# Mutating a minibinder against ribosomal protein uL22

The target is large ribosomal subunit protein uL22.

Target sequence: MEAKTAQAVAKYVRTSPRKVRQVIDLIRGKSVADAFAILKFTPVKSAADVAKVLKSAVANAEHNYEMNTADLYVQTCFVDQGPSMKRISPRAQGRADVIKKRMSHITVIVAEKPAKPAAAKKDPKAAAAKADANAGTKEG

Starting minibinder: GNPYEEPTEDDVENMAEYAVDEVREFLEEGDLSEKEFEAFMEMFFKQMPGLDEKFRRKVYRRVYKAWKELKKERQ

Structure prediction before any mutation:
């Protein structure tokens, strides 16, 4: 059974995927509190775009799953390339060859932090079960 | 994959702002007539096939309003 997650997606964001990736790589795996702090101190437009998506993902977690913000971390985040827009001139040209701007679709997924309930597990699978859950995140 | 495929009002605003930036640049080059604005919007949406009609209408309305305001500021 998958752990509960909540996500948000922003589409058609006017920032290139490369610029967004630089920002989302900074927050992947961080607590929500740390992620917001990192984004606040990152003085680029794409950081604001990512912060808005993170805020939406947190709101979804609180509203849909009654999760506590203090327990959330950025489990997964990524950017997809949206439409690549060519310059469109209505005056003399039908189609331009030059790609004017790229758009991005930004996804942020938050989840509850792994608990360390040693007493609750109290058993043989403590390391194995945790390793199975974490294996996907440690794979390089 | 994107597990949430329905566009939001923020998605409408994002796309509209892209188009408004293009309109602003055109106005810096000279006045943009209504015929030219309509041609631009048609070509703009052609680059993104498959958009829902309500979504396109919302984007169009936002860009149209911005175009009218930008024309007044140019005067």

All structures and binding outcomes here are computed predictions, not measurements.

## Trial 1: F40Y

Phe40, in the binder's second helix, rests against the target's Ile88 and Pro90. With F40Y, predicted binding is essentially unchanged, and the starting design remains the incumbent, the best so far. Tyrosine keeps only the Pro90 contact, and its hydroxyl brings no apparent benefit.

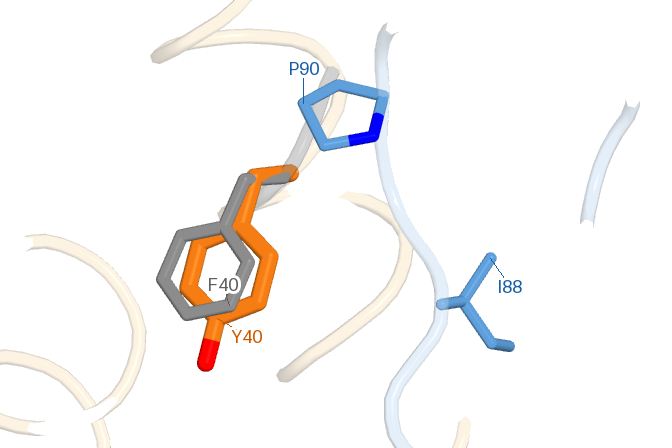
F40Y beside the target's Ile88 and Pro90, with the old side chain gray, the new one orange and target residues blue. In every panel, a dashed line is a polar contact in that particular model; some don't hold up in repeat predictions, and the text doesn't count them.

## Trial 2: P7Y, M15L, Y18F, F26M

The binder's loop residue Pro7 has no steady partner. In its first helix, Met15 touches the target's Tyr12, Phe26 lies along Ile88 to Arg91, and Tyr18 meets Arg14, Met85, Lys101 and Met103, hydrogen-bonding to the Lys101 backbone.

Predicted binding is improved, and all four mutations are carried forward. In a shifted pose, Tyr7 reaches the target's Tyr12, Leu15 spans Tyr12 and Met103, Phe18 keeps Arg14 and both methionines, and Met26 meets Arg87 and Pro90. Better nonpolar coverage may explain the gain, though no single mutation can be credited.

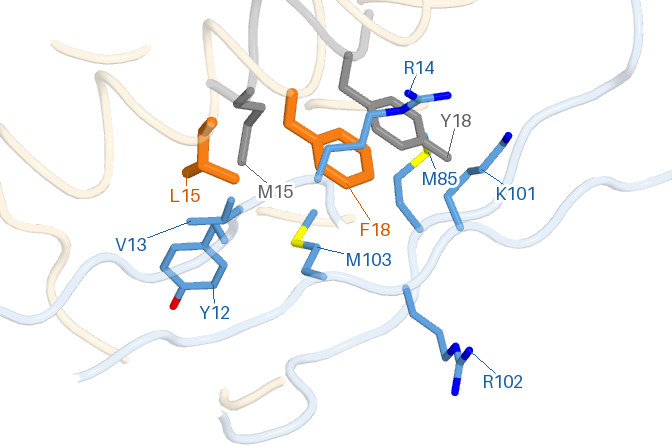
Y18F and M15L near the target's Tyr12, Arg14, Met85 and Met103.

## Trial 3: N14P, E17D, F40N, Q47L

The binder's Asn14 and Gln47 hydrogen-bond to the target backbone at Lys11 and Lys86, respectively. Glu17 pairs with the target's Lys52, and Phe40 now leans on Arg87.

Predicted affinity falls sharply, and no reliable complex emerges. Proline may distort the first helix, and neither it nor leucine can supply the original side-chain hydrogen bonds.

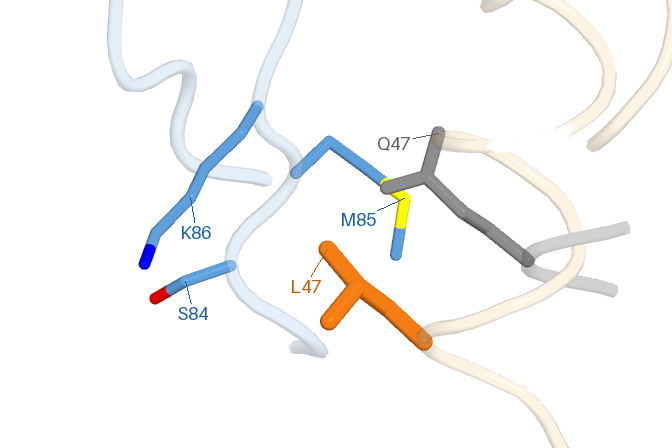
Q47L beside the target's Ser84, Met85 and Lys86.

## Trial 4: L15S, E25R, E29R, Q47D

The incumbent's Leu15 covers the target's Tyr12 and Met103, and Gln47 binds the Lys86 backbone. Glu25 forms salt bridges with the target's Arg14, Arg87 and Lys101, and Glu29 with Arg87.

The calculation strongly disfavors this set and leaves its placement uncertain. Arginines facing a positive surface probably repel it, while serine offers little nonpolar contact.

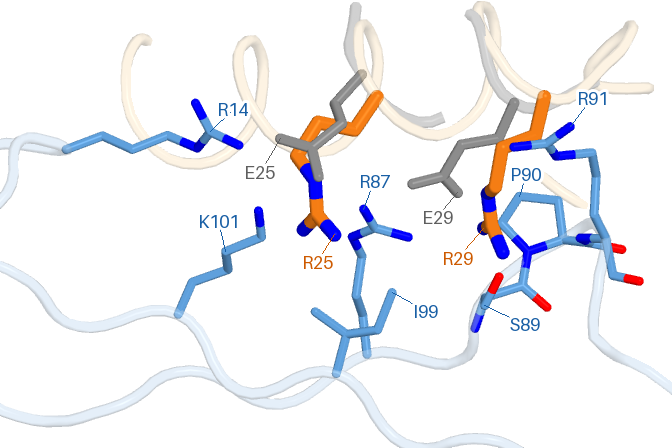
E29R and E25R, laid onto the earlier pose, near the target's Arg14, Arg87 and Lys101.

## Trial 5: Q47E

Gln47, in the binder's second helix, touches the target's Met85 and Lys86 and bonds to the latter's backbone. Q47E is expected to reduce affinity and is dropped. Glutamate retains only Met85, plausibly because it lacks the amide hydrogen-bond donor. The pose also shifts, separating binder Tyr7 from target Tyr12, so the cause may not be local.

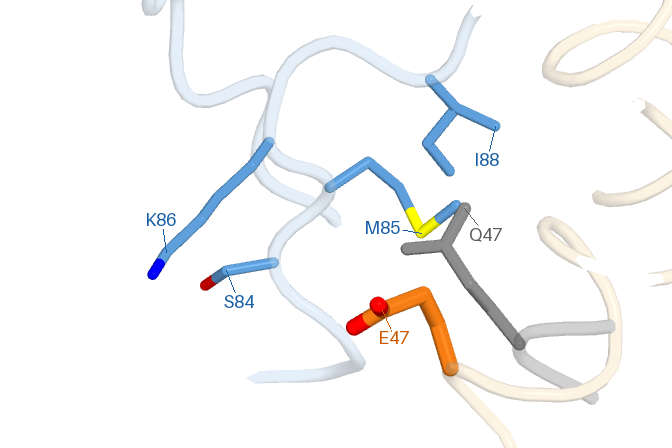
Q47E near the target's Met85 and Lys86.

## Trial 6: Y7I, F18Q, D21F, M26D

On the binder, Tyr7 touches the target's Tyr12, Phe18 covers Arg14, Met85 and Met103, Asp21 meets Arg14 and pairs with Lys45, and Met26 contacts Arg87 and Pro90.

The predicted effect is strongly negative, with no dependable binding mode. Polar replacements at 18 and 26 may sacrifice hydrophobic packing, but the other two mutations could contribute.

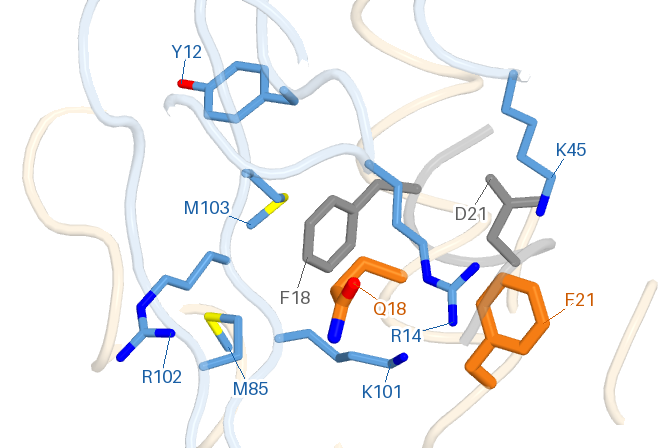
F18Q and D21F near the target's Arg14, Lys45, Met85 and Met103.

## Trial 7: N14D, E29I

The binder's Asn14 bonds to the target's Lys11 backbone and touches Tyr12, while Glu29 pairs with Arg87 and touches Pro90. Predicted binding is greatly reduced, and the model cannot settle on a pose. Aspartate lacks asparagine's donor group and isoleucine cannot form a salt bridge; either loss could be responsible.

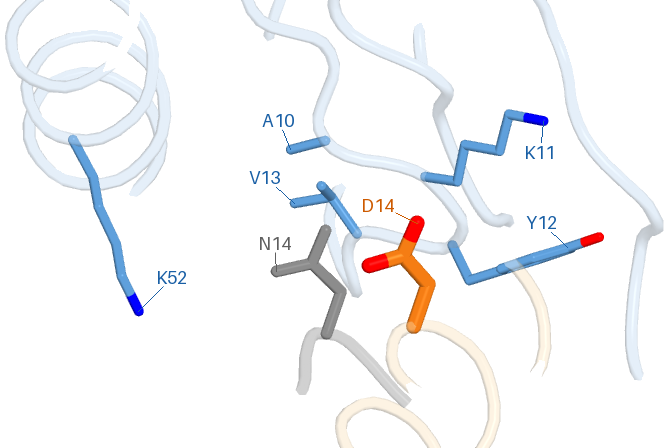
N14D beside the target's Lys11 and Tyr12.

## Trial 8: E36Q

Glu36, in the incumbent's second helix, has no lasting target contact. With E36Q, predicted affinity rises, and this variant becomes the incumbent.

Glutamine finds no steady partner either, so local contacts do not explain the gain. As the pose shifts, binder Asp11 bonds to the target's Lys11 backbone, Asp21 pairs with Arg14 and Met48 reaches Pro83, while the contacts of binder Tyr7 with Tyr12 and Glu17 with Lys52 lapse.

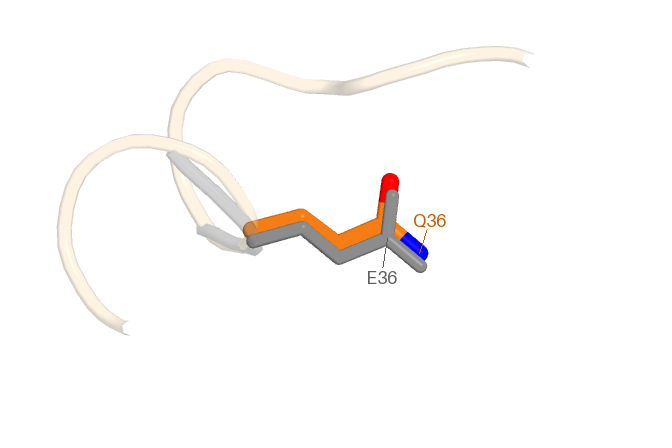
E36Q, with the old binder laid onto the new pose and no target residue near enough to draw.

## Trial 9: L15Y, E29W

The binder's Leu15 sits against the target's Tyr12 and Met103, and Glu29 pairs with Arg87. The two mutations are expected to reduce affinity severely, and the predicted docking is unreliable. Tyrosine may crowd the space leucine fills, while tryptophan gives up a complementary charge.

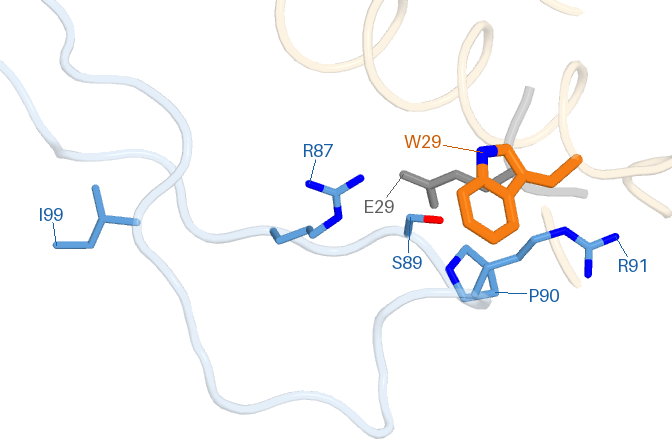
E29W near the target's Arg87, Pro90 and Arg91.

## Trial 10: M26A

Met26, late in the binder's first helix, lies against the target's Arg87. M26A alone has a large negative predicted effect. Alanine only grazes the target's Pro90, and contacts of binder Glu22 with Met85 and Met48 with Met103 disappear. A larger side chain seems necessary to reach the target and steady the interface.

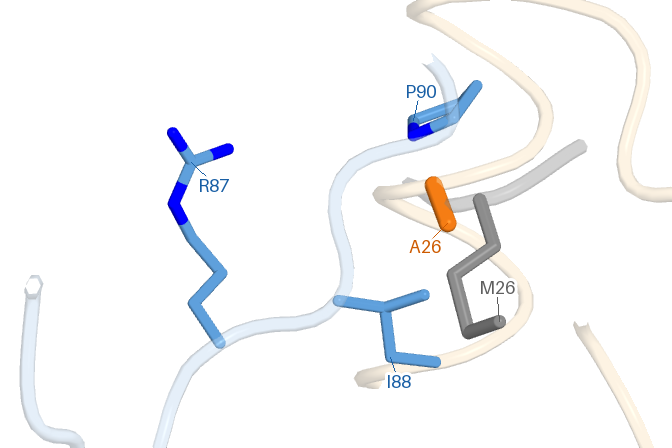
M26A near the target's Arg87, Ile88 and Pro90.

## Trial 11: D11Y, F18Y

The binder's Asp11 touches the target's Lys11 and Tyr12 and bonds to the Lys11 backbone. Phe18 contacts Arg14, Met85, Lys101 and Met103.

Predicted affinity drops steeply, without a credible pose. Because the starting design docked with Tyr18, replacing the small, acidic Asp11 is the likelier cause, though this trial cannot separate the two.

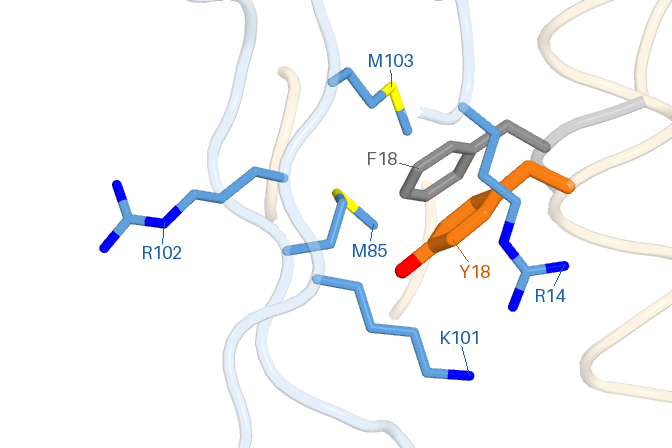
F18Y among the target's Arg14, Met85, Lys101 and Met103.

## Trial 12: E13I, F18K, E22R, M26Y

In the binder's first helix, Glu13 brushes the target's Lys52, Phe18 covers Met85 and Met103, Glu22 pairs with Arg87 and Lys101, and Met26 touches Arg87.

This combination is heavily disfavored by the calculation, and its position on the target is unresolved. As in trial 4, new positive charges face a basic surface, making repulsion a plausible contributor.

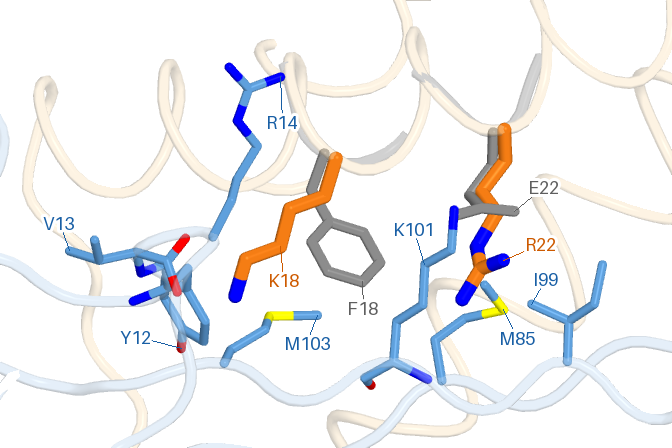
E22R and F18K, laid onto the earlier pose, near the target's Arg14, Met85 and Lys101.

## Trial 13: E5P, M48L

Both positions lie in binder loops: Glu5 skims the target's Lys11, and Met48 contacts Pro83, Met85 and Met103. The pair is expected to enhance affinity and joins the incumbent.

Pro5 only brushes the target's Tyr12, and Leu48 keeps just Met85, so the benefit may be indirect. In the shifted pose, binder Tyr7 regains Tyr12, and Glu22 and Glu25 replace Asp21 as salt-bridge partners of Arg14.

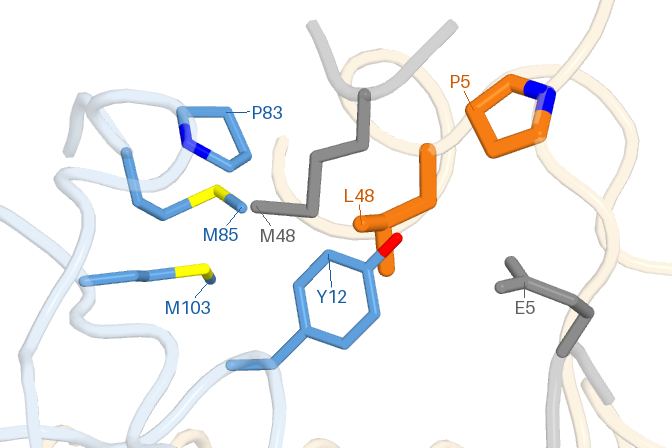
M48L and E5P with the target's Tyr12, Pro83, Met85 and Met103.

## Trial 14: Q47E

In the new incumbent, Gln47 still touches the target's Met85 and bonds to the Lys86 backbone. This time Q47E leaves predicted binding about the same, and it is not adopted. Glutamate again keeps only Met85, suggesting that the cost of losing this bond depends on the surrounding design.

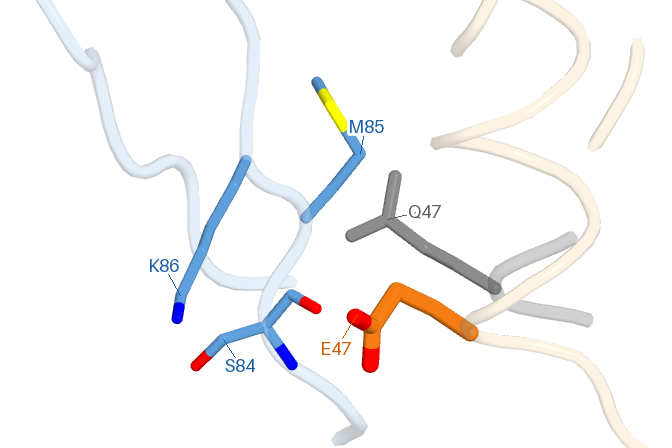
Q47E alongside the target's Ser84, Met85 and Lys86.

## Trial 15: L15I, Q47E

The binder's Leu15 contacts the target's Tyr12 and Met103, and Gln47 contacts Met85 and Lys86. The predicted effect is roughly neutral, so the incumbent stands. Ile15 keeps only Tyr12, and Glu47 makes just glancing contacts. Binder Phe44 now reaches Met103 and Leu48 reaches Tyr12, which may compensate.

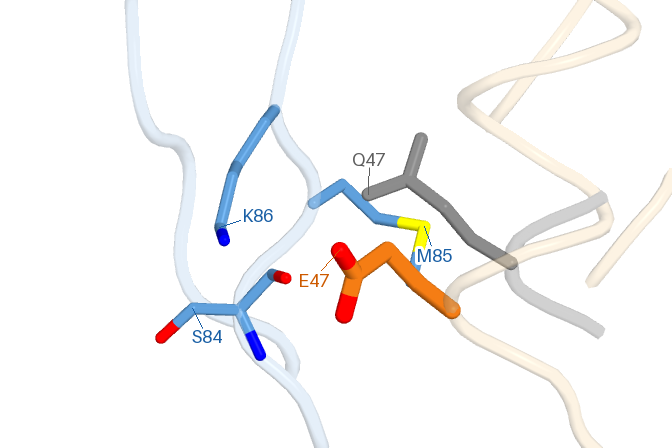
Q47E next to the target's Ser84, Met85 and Lys86.

## Trial 16: D11Q, D21T

The binder's Asp11 now forms a salt bridge with the target's Lys11 and touches Tyr12, while Asp21 rests against Arg14. Predicted binding is much reduced. Both replacements keep their neighbors, but the Lys11 salt bridge is gone. Removing two negative charges beside basic residues probably costs more than the retained packing can offset.

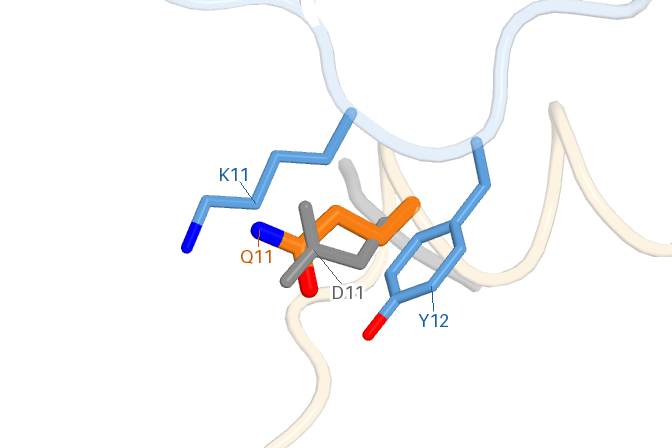
D11Q beside the target's Lys11 and Tyr12.

## Trial 17: Q36I, F44L

In the binder's second helix, Gln36 now hydrogen-bonds to the target's Pro90 backbone, and Phe44 touches Met85. Predicted affinity falls, and the incumbent is retained. Ile36 touches Pro90 but cannot make that bond. Leu44 keeps Met85, which binder Glu22 and Phe40 now also reach, while Leu48 loses it. The missing bond or the repacking could explain the decline.

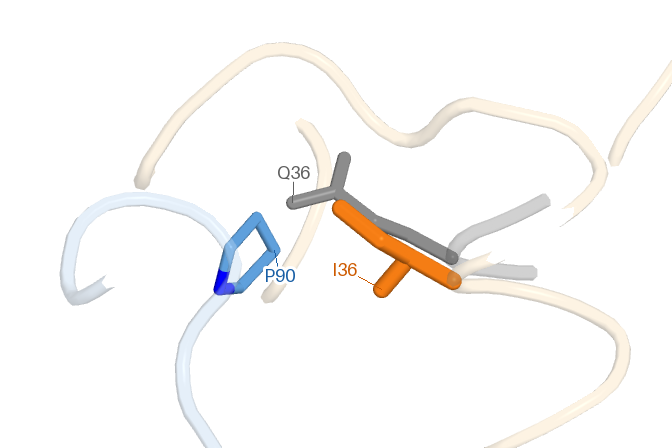
Q36I beside the target's Pro90.

## The final design

The best design is that of trial 13, carrying E5P, P7Y, M15L, Y18F, F26M, E36Q and M48L. Its interface is confidently modelled, and its predicted binding is greatly improved over the start.

Final sequence: GNPYPEYTEDDVENLAEFAVDEVREMLEEGDLSEKQFEAFMEMFFKQLPGLDEKFRRKVYRRVYKAWKELKKERQ

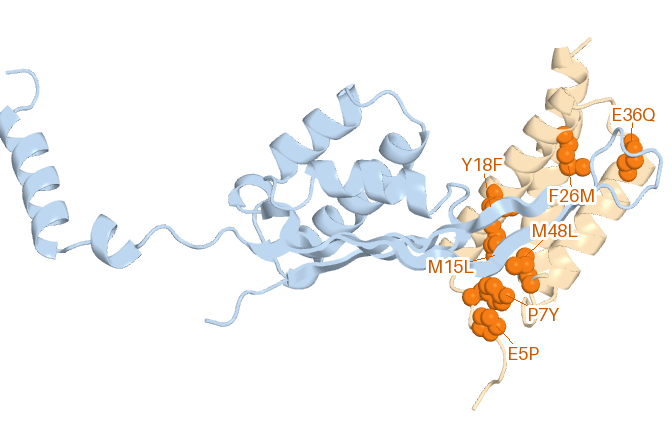
The final complex, with the target pale blue, the binder pale orange and side chains that differ from the start as orange spheres.

## What the target wants

The predictions favor nonpolar packing flanked by acidic side chains. Binder Tyr7, Leu15, Phe18, Phe44 and Leu48 cover the target's Tyr12, Met85 and Met103. Position 26 needs enough bulk to reach Arg87 and Pro90, the requirement best supported by a single mutation.

Binder acids at 11, 17, 22, 25 and 29 complement the target's Lys11, Arg14, Lys52, Arg87 and Lys101, with Asp21 also beside Arg14. Amides at binder positions 14, 36 and 47 bond to the target backbone, although the last appears dispensable in the final design.

The calculations argue against shrinking Met26 to alanine and, on the less certain evidence of combined mutations, against removing interface acids, facing the basic surface with positive charges, or making positions 15 and 18 strongly polar.